Q: The target is an SH3 domain-containing protein from Xanthomonadales.

Target sequence: MLRAITGTVTRDVDAEDALPLTLQAGDQVRVGQAHPDWPDYFWCDDGGLCAGWVPRSVLQITGMLGIAKVEYCSNHLSARAGDPVRIMWKGDGFPSIWCENRDGDRGWIPYDALDIPPDQGVETQ

Starting nanobody, numbered sequentially like the target: QVQLQESGGGLVQAGGSLRLSCAASGSIVSDNIMTWYRQAPGKQREWVATMYPDGNKYYASSVEGRFTLSRDNAKNTVYLQMNSLKPEDTAVYYCNLKNPAGHYWGQGTQVTVSS

Computed backbone of the complex, before any changes:
């Protein structure tokens, strides 16, 4: 079981990803341009219908080819203000945090839509 | 912050045309995934059409051949040209922008197609 850090959703988030990009380690993607506002994210597609923004840290990039170094899914998670979510992963400088809701669904939630206590509520700021 | 404003909805007779607009601020439409959804009363929200940053466009089978996406980068606006409208196209149409941080939605614009 992953370390159970619980955050609280602070505003309603409505996310609907029709064709999220899901990668396993070793998967290939075609790599396009970096996003101008998030230059560590590259436009990628799987050669089919699925496409999305992928962080540079997920990829080994050679020219217009990327190989996923780790699992990655571009899915964003819908949530309502007040919902508890498990923080599954977060990284410095990332605009969103990989979370799991009570139903076991996983996805990114915008950093500015989460309140994450520093350590089980021991420290308040 | 990213804000989207839809416009161009209204009442039109079957066979008519409307052009919906989605004007964005706080983010550039050509840098992001731009999608139209629609929701009729009592029904689930339905995907209509998507434009990717690379310019590729995809349409739901129910609208392909009748609806056309375009964008005007100078106005930072995406358009949905809707031709040969049918009563079953009646819905609130929503614009969505997706970037690495998340999804952003407009308030929706009502399209009503009368027989």
């Amino acid at each position: 079981m992953l370390r159970a850090i619980t955050g609280t959703v602070t505003r309603d988030v409505d996310a609907e990803d029709a064709l999220p990009l899901t990668l396993q380690a070793g998967d290939q993607v075609r790599v396009g341009q970096a996003h101008p506002d998030w230059p560590d994210y590259f436009w990628c597609d799987d050669g089919g219908l699925c496409a999305g923004w992928v962080p540079r840290s997920v990829l080994q990039i050679t020219g217009m080819l990327g190989i996923a170094k780790v699992e990655y899914c571009s899915n964003h998670l819908s949530a309502r203000a007040g919902d508890p979510v498990r923080i599954m992963w977060k990284g410095d400088g990332f605009p969103s945090i990989w979370c799991e809701n009570r139903d076991g669904d996983r996805g990114w939630i915008p950093y500015d839509a989460l309140d994450i206590p520093p350590d089980q509520g021991v420290e308040t700021q | 912050q990213v804000q989207l404003q839809e416009s161009g909805g209204g009442l039109v007779q079957a066979g008519g045309s409307l052009r919906l607009s989605c004007a964005a601020s706080g983010s550039i439409v050509s840098d992001n995934i731009m999608t139209w959804y629609r929701q009729a009363p009592g029904k689930q929200r339905e995907w209509v059409a998507t434009m990717y940053p690379d310019g590729n466009k995809y349409y739901a089978s129910s609208v392909e051949g009748r609806f056309t996406l375009s964008r005007d980068n100078a106005k930072n606006t995406v358009y949905l040209q809707m031709n040969s409208l049918k009563p079953e196209d009646t819905a609130v149409y929503y614009c969505n922008l997706k970037n690495p941080a998340g999804h952003y939605w407009g308030q929706g614009t009502q399209v009503t197609v009368s027989s």

A: All structures and outcomes here are computed, with effects judged at the modelled interface rather than measured.

Q: The first round is P53A. The binder's Pro53, in CDR2, rests against target Trp43. How does this affect the bound state?

A: It is predicted to be strongly destabilised, and no reliable pose emerges. Alanine may be a poor substitute for the proline ring against tryptophan.

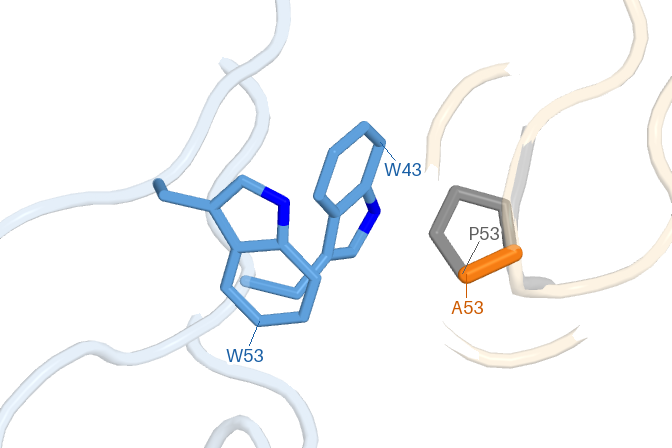
P53A is overlaid on the earlier pose near Trp43 and Trp53, with the old side chain gray, the new orange and target residues blue. Throughout, dashed lines are the polar contacts of just the one model drawn; some don't hold up in repeat predictions, and the text doesn't count them.

Q: In CDR1, Ser27 grazes target Asp37 and Asn32 hydrogen-bonds to target His35. Does S27Y+N32S help or hurt?

A: It is predicted to hurt badly, leaving the placement uncertain. Losing the His35 bond could matter, but so could the bulky tyrosine.

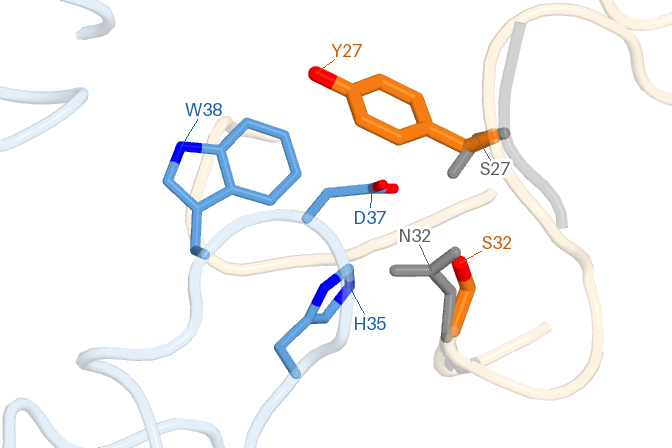
S27Y+N32S is overlaid on the earlier pose near target His35, Asp37 and Trp38.

Q: Is N32D alone, at that same His35 contact, favourable or unfavourable?

A: Very unfavourable in the prediction, with no dependable pose. Aspartate keeps the shape but adds charge and cannot donate a hydrogen bond, suggesting the amide matters.

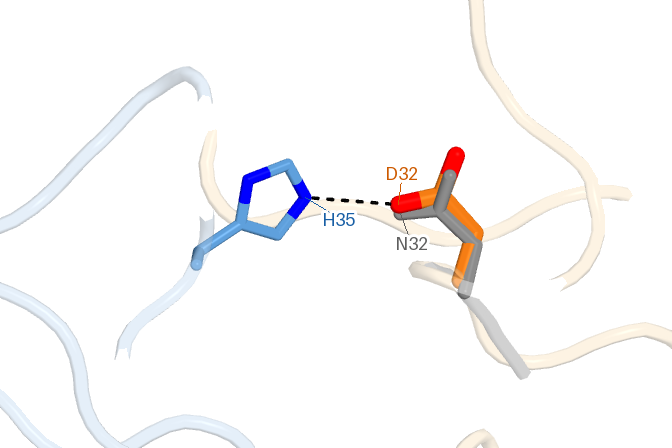
N32D is shown with target His35.

Q: Asp31 lies against target Pro36, while CDR3's Asn99 brushes target His35, Trp38, Trp53 and His76. Which way does binding move with D31G+N99D?

A: No clear change is predicted, so neither edit stays. Gly31 makes only glancing contacts, Asp99 meets His35, and binder Ser27 and Ile28 engage target Asp37 and Pro36. Gains and losses may cancel.

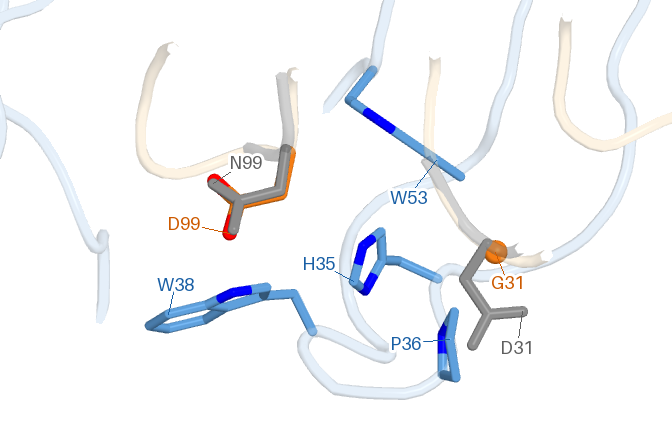
D31G+N99D is shown with target His35, Pro36, Trp38 and Trp53.

Q: Does S27G+N99Y, at two of those lightly touching positions, push affinity up or down?

A: Predicted affinity goes sharply down, without a trustworthy pose. Tyrosine might crowd the target's aromatic rings, or glycine might loosen CDR1.

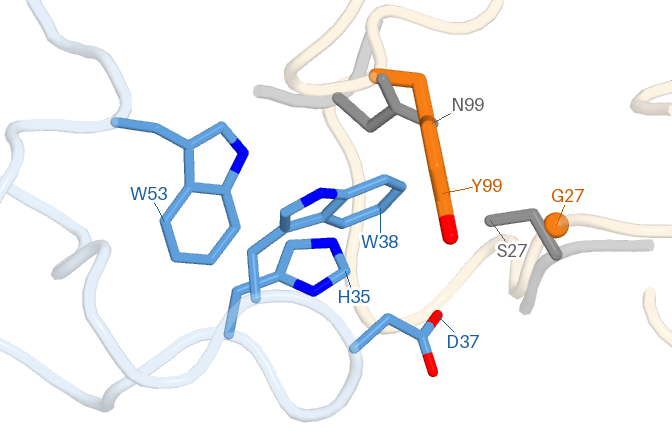
S27G+N99Y is overlaid on the earlier pose near target His35, Asp37, Trp38 and Trp53.

Q: Pro53 contacts target Trp43, and CDR2's Tyr58 contacts target Leu49. How would binding shift with P53S+Y58Q?

A: It is expected to stay about level, and the pair is not kept. Gln58 finds no lasting partner, but Ser53 hydrogen-bonds to target Gln33, which alanine's side chain cannot do. That may compensate, along with new binder contacts to target Trp53.

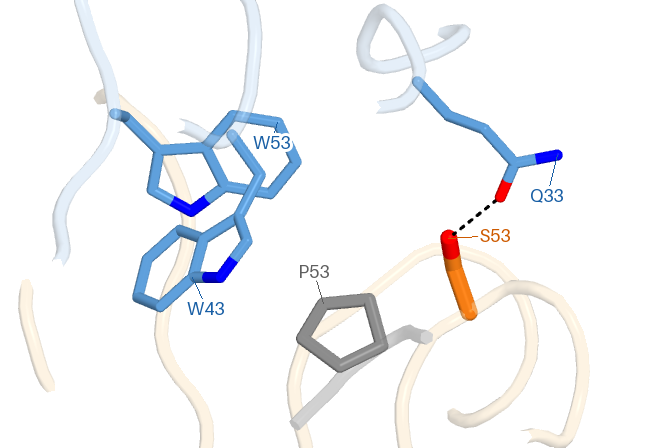
P53S is shown with target Gln33, Trp43 and Trp53.

Q: CDR3's Pro100 nestles among target His35, Trp38, Tyr41 and Trp53. What does P100A do to the bound state?

A: It is predicted to be greatly destabilised, with no settled pose. SH3 domains typically cradle proline between aromatic rings, and alanine probably underfills this pocket.

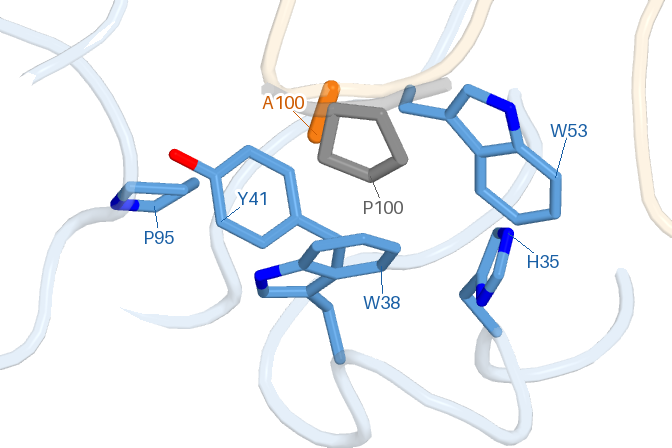
P100A is overlaid on the earlier pose among target His35, Trp38, Tyr41 and Trp53.

Q: P53H+G102K changes the proline on target Trp43 and a CDR3 glycine skimming target His76. Help or hurt?

A: It hurts severely in the model, which cannot place the binder reliably. Either larger side chain could fit poorly.

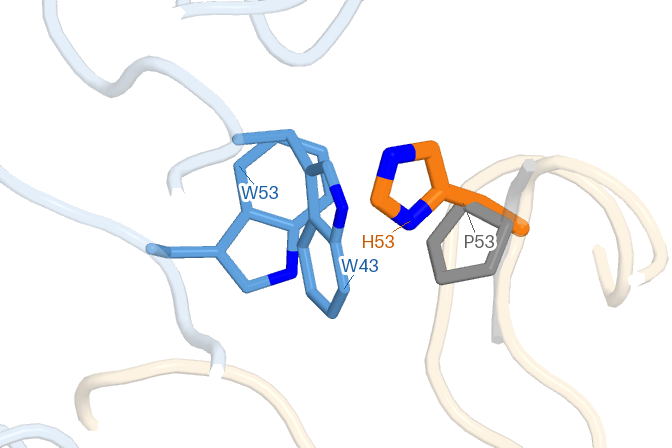
P53H is overlaid on the earlier pose near target Trp43 and Trp53.

Q: Asp31 touches target Pro36. CDR3's His103 touches target Ala15, Glu16 and His76 and hydrogen-bonds to Asp17. Is D31L+H103E favourable?

A: It is predicted to be highly unfavourable, and the pose is unresolved. The target's acidic loop may repel glutamate, though leucine could contribute.

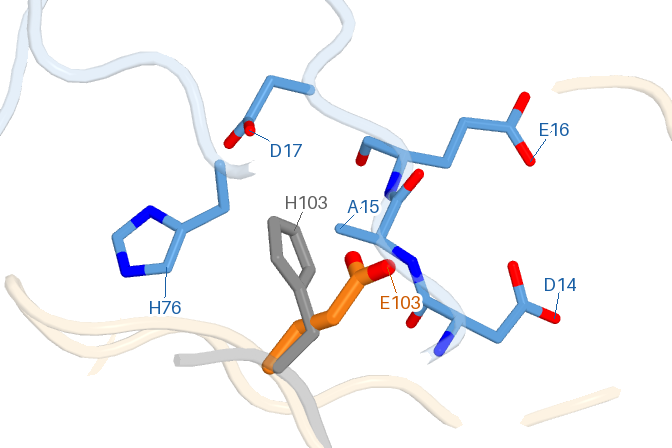
H103E is overlaid on the earlier pose beside target Asp14, Glu16 and Asp17.

Q: And which direction does binding take with H103I, replacing that same histidine?

A: Steeply upward in the prediction, making this the best design so far. Ile103 gives up the hydrogen bond but sits against target Ala15, Asp17 and His76, while binder Tyr37 gains a bond to the target's Ala18 backbone. A nonpolar fit seems worth more here than the polar contact.

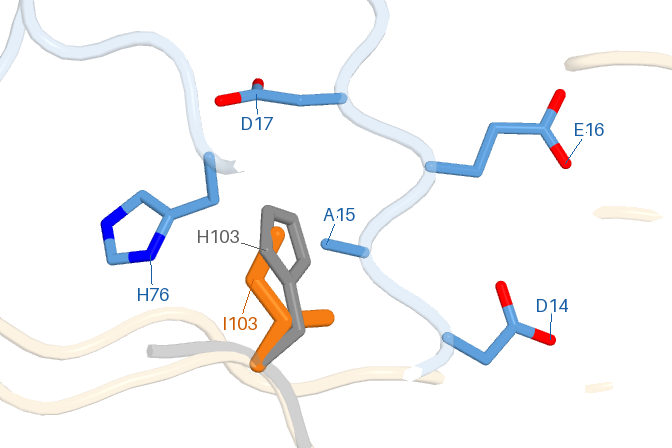
H103I is shown with target Ala15, Glu16, Asp17 and His76.

Q: With Ile103 carried forward, CDR3's Ala101 contacts target Trp38 and Pro95. Does A101E send affinity up or down?

A: Far down, as modelled, with no credible pose. A longer, charged side chain probably suits this nonpolar spot poorly.

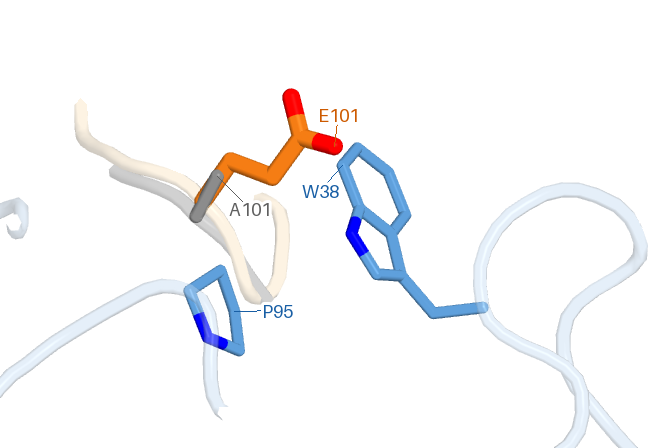
A101E is overlaid on the earlier pose near target Trp38 and Pro95.

Q: Asn96 just reaches target Glu16, and Pro100 occupies the aromatic pocket. How would N96D+P100T shift binding?

A: It is expected to weaken greatly, and the placement is doubtful. Losing proline could suffice, as with P100A, but an acid near Glu16 may add repulsion.

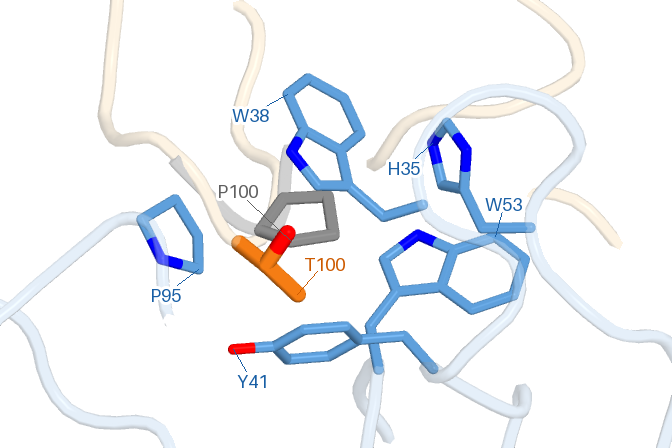
P100T is overlaid on the earlier pose among target His35, Trp38, Tyr41 and Trp53.

Q: Tyr58 leans on target Leu49, and Gly102 hardly meets target His76. What happens to the bound state with Y58K+G102Q?

A: It is predicted to be stabilised, and both edits join the best design so far. Lys58 keeps the Leu49 contact and hydrogen-bonds to the target's Gly48 backbone. Gln102 bonds to target Arg11 and touches Pro110. Both long side chains reach new polar partners, so either may be responsible.

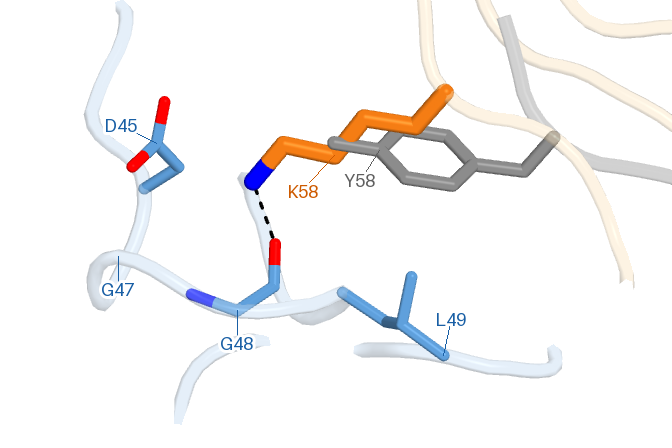
Y58K is shown with target Asp45, Gly48 and Leu49.

Q: CDR2's Tyr52 sits on target Trp43 and Ala51. Does Y52M help or hurt?

A: It is predicted to help, and is carried forward. Met52 keeps both contacts, while binder Lys58 reaches target Asp45 and Lys98 bonds to the target's Ala51 backbone. The slimmer, flexible side chain may let its neighbours settle closer.

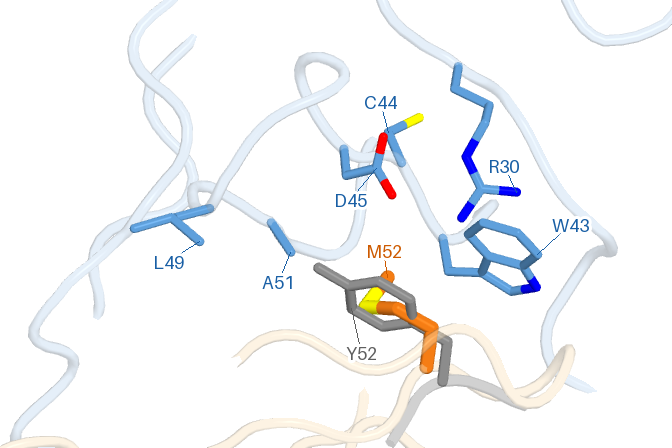
Y52M is shown with target Trp43, Asp45 and Ala51.

Q: CDR3's Lys98 forms a salt bridge with target Asp17, besides bonding to Ala51 and Trp53. Is K98Y favourable or unfavourable?

A: Unfavourable in the prediction. Tyr98 keeps the backbone bond to Trp53, lies against target Gly52, Trp53 and His76, and bonds to Ser74's backbone. That apparently cannot repay the lost salt bridge.

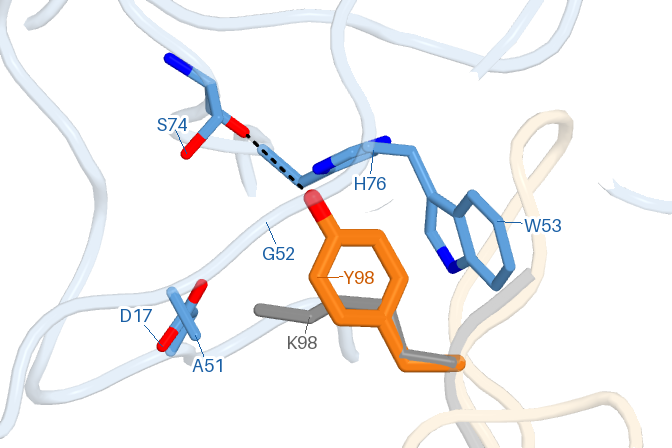
K98Y is shown with target Asp17, Trp53, Ser74 and His76.

Q: Asn32 still hydrogen-bonds to target His35. In which direction does N32L move binding?

A: Sharply downward, by prediction. Leu32 holds no consistent contact, and binder Asp54 loses a salt bridge to target Arg30. As with aspartate, similar size seems insufficient without the amide.

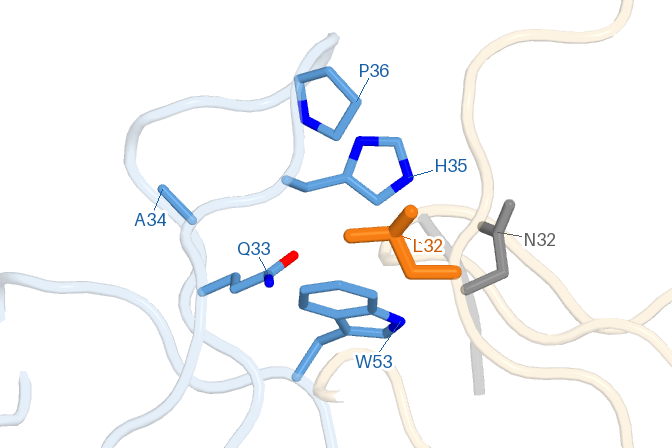
N32L is shown with target Gln33, His35 and Pro36.

Q: Met52 touches target Trp43 and Ala51, while Lys58 pairs with target Asp45 and contacts Gly48 and Leu49. Does M52I+K58E raise or lower affinity?

A: Predicted affinity falls a long way. Ile52 retains only Trp43 and Glu58 only Leu49. Charge reversal near Asp45 is a plausible cause, but isoleucine's branching may also matter.

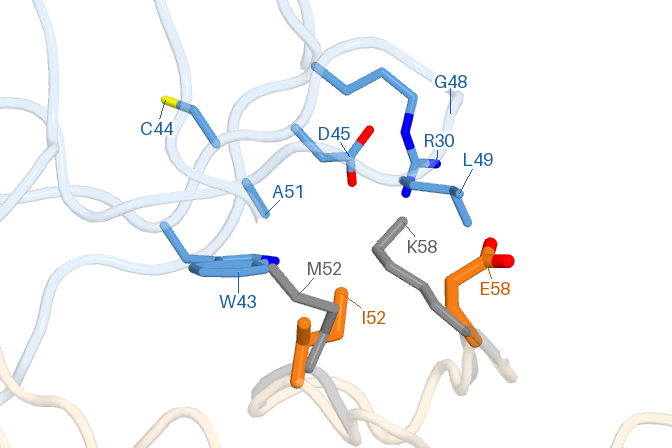
M52I+K58E is shown with target Trp43, Asp45, Leu49 and Ala51.

Q: CDR2's Asp54 pairs with target Arg30 and touches Trp43. How would D54L shift binding?

A: It is expected to weaken considerably. Leu54 contacts target Gln33 and Trp43 but cannot form the salt bridge, which is probably the main cost.

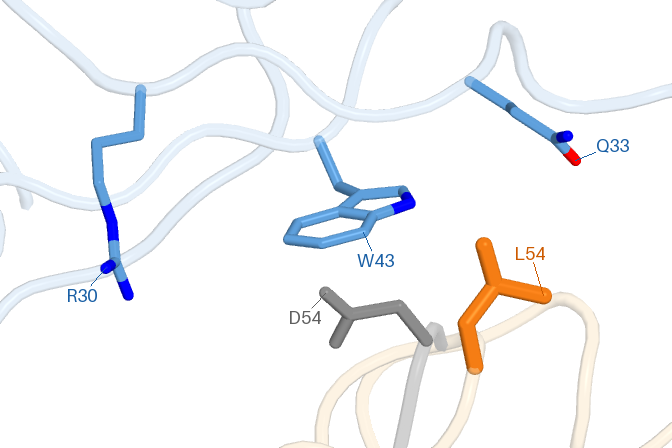
D54L is shown with target Arg30, Gln33 and Trp43.

Q: Pro53 remains against target Trp43. What is the effect of P53L on the bound state?

A: Strong destabilisation is predicted. Leu53 contacts target Trp53 instead, while binder Met52 loses target Ala51 and Asp54 loses Arg30. Leucine appears to displace CDR2.

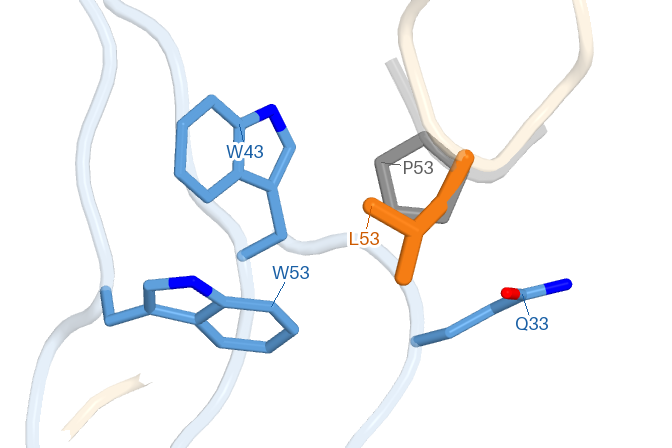
P53L is shown with target Gln33, Trp43 and Trp53.

Q: Which design comes out best overall?

A: The one with Y52M+Y58K+G102Q+H103I. It is predicted to bind far better than the start, with a confidently modelled interface.

Final sequence: QVQLQESGGGLVQAGGSLRLSCAASGSIVSDNIMTWYRQAPGKQREWVATMMPDGNKKYASSVEGRFTLSRDNAKNTVYLQMNSLKPEDTAVYYCNLKNPAQIYWGQGTQVTVSS

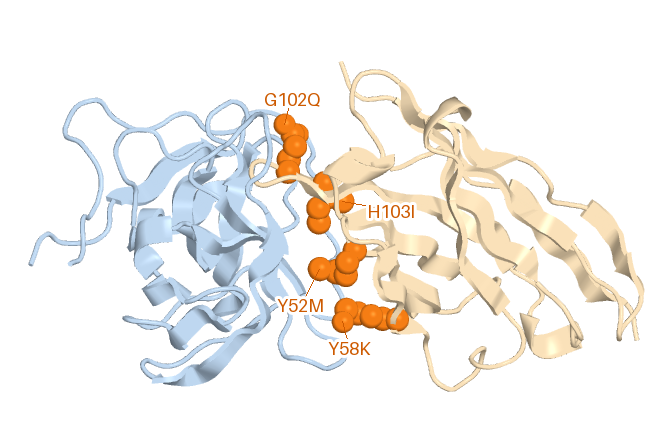
The final complex shows the target in pale blue, the binder in pale orange and the changed side chains as orange spheres.

Q: What does this target want from a binder?

A: The predictions favour Pro100 in the target's aromatic pocket, small Ala101 beside it, nonpolar Ile103 against target Ala15 and His76, and Asn32's amide at target His35. Over target Trp43 they favour flexible Met52 and compact Pro53, though serine at 53 is tolerated alongside Y58Q.

They also favour matched charges: binder Lys98 with target Asp17, Asp54 with Arg30, and framework Arg45 with Asp14 and Glu16, although that arginine is never varied. Lys58 and Gln102 are favoured as a pair, reaching target Asp45 and Arg11.

They argue against replacing Pro100 or Asn32, putting alanine or leucine at 53, placing an acid at 101, or trading salt bridges for bulk. Acids at 58, 96 and 103, facing the target's own acids, also look risky, though each appears only alongside another edit.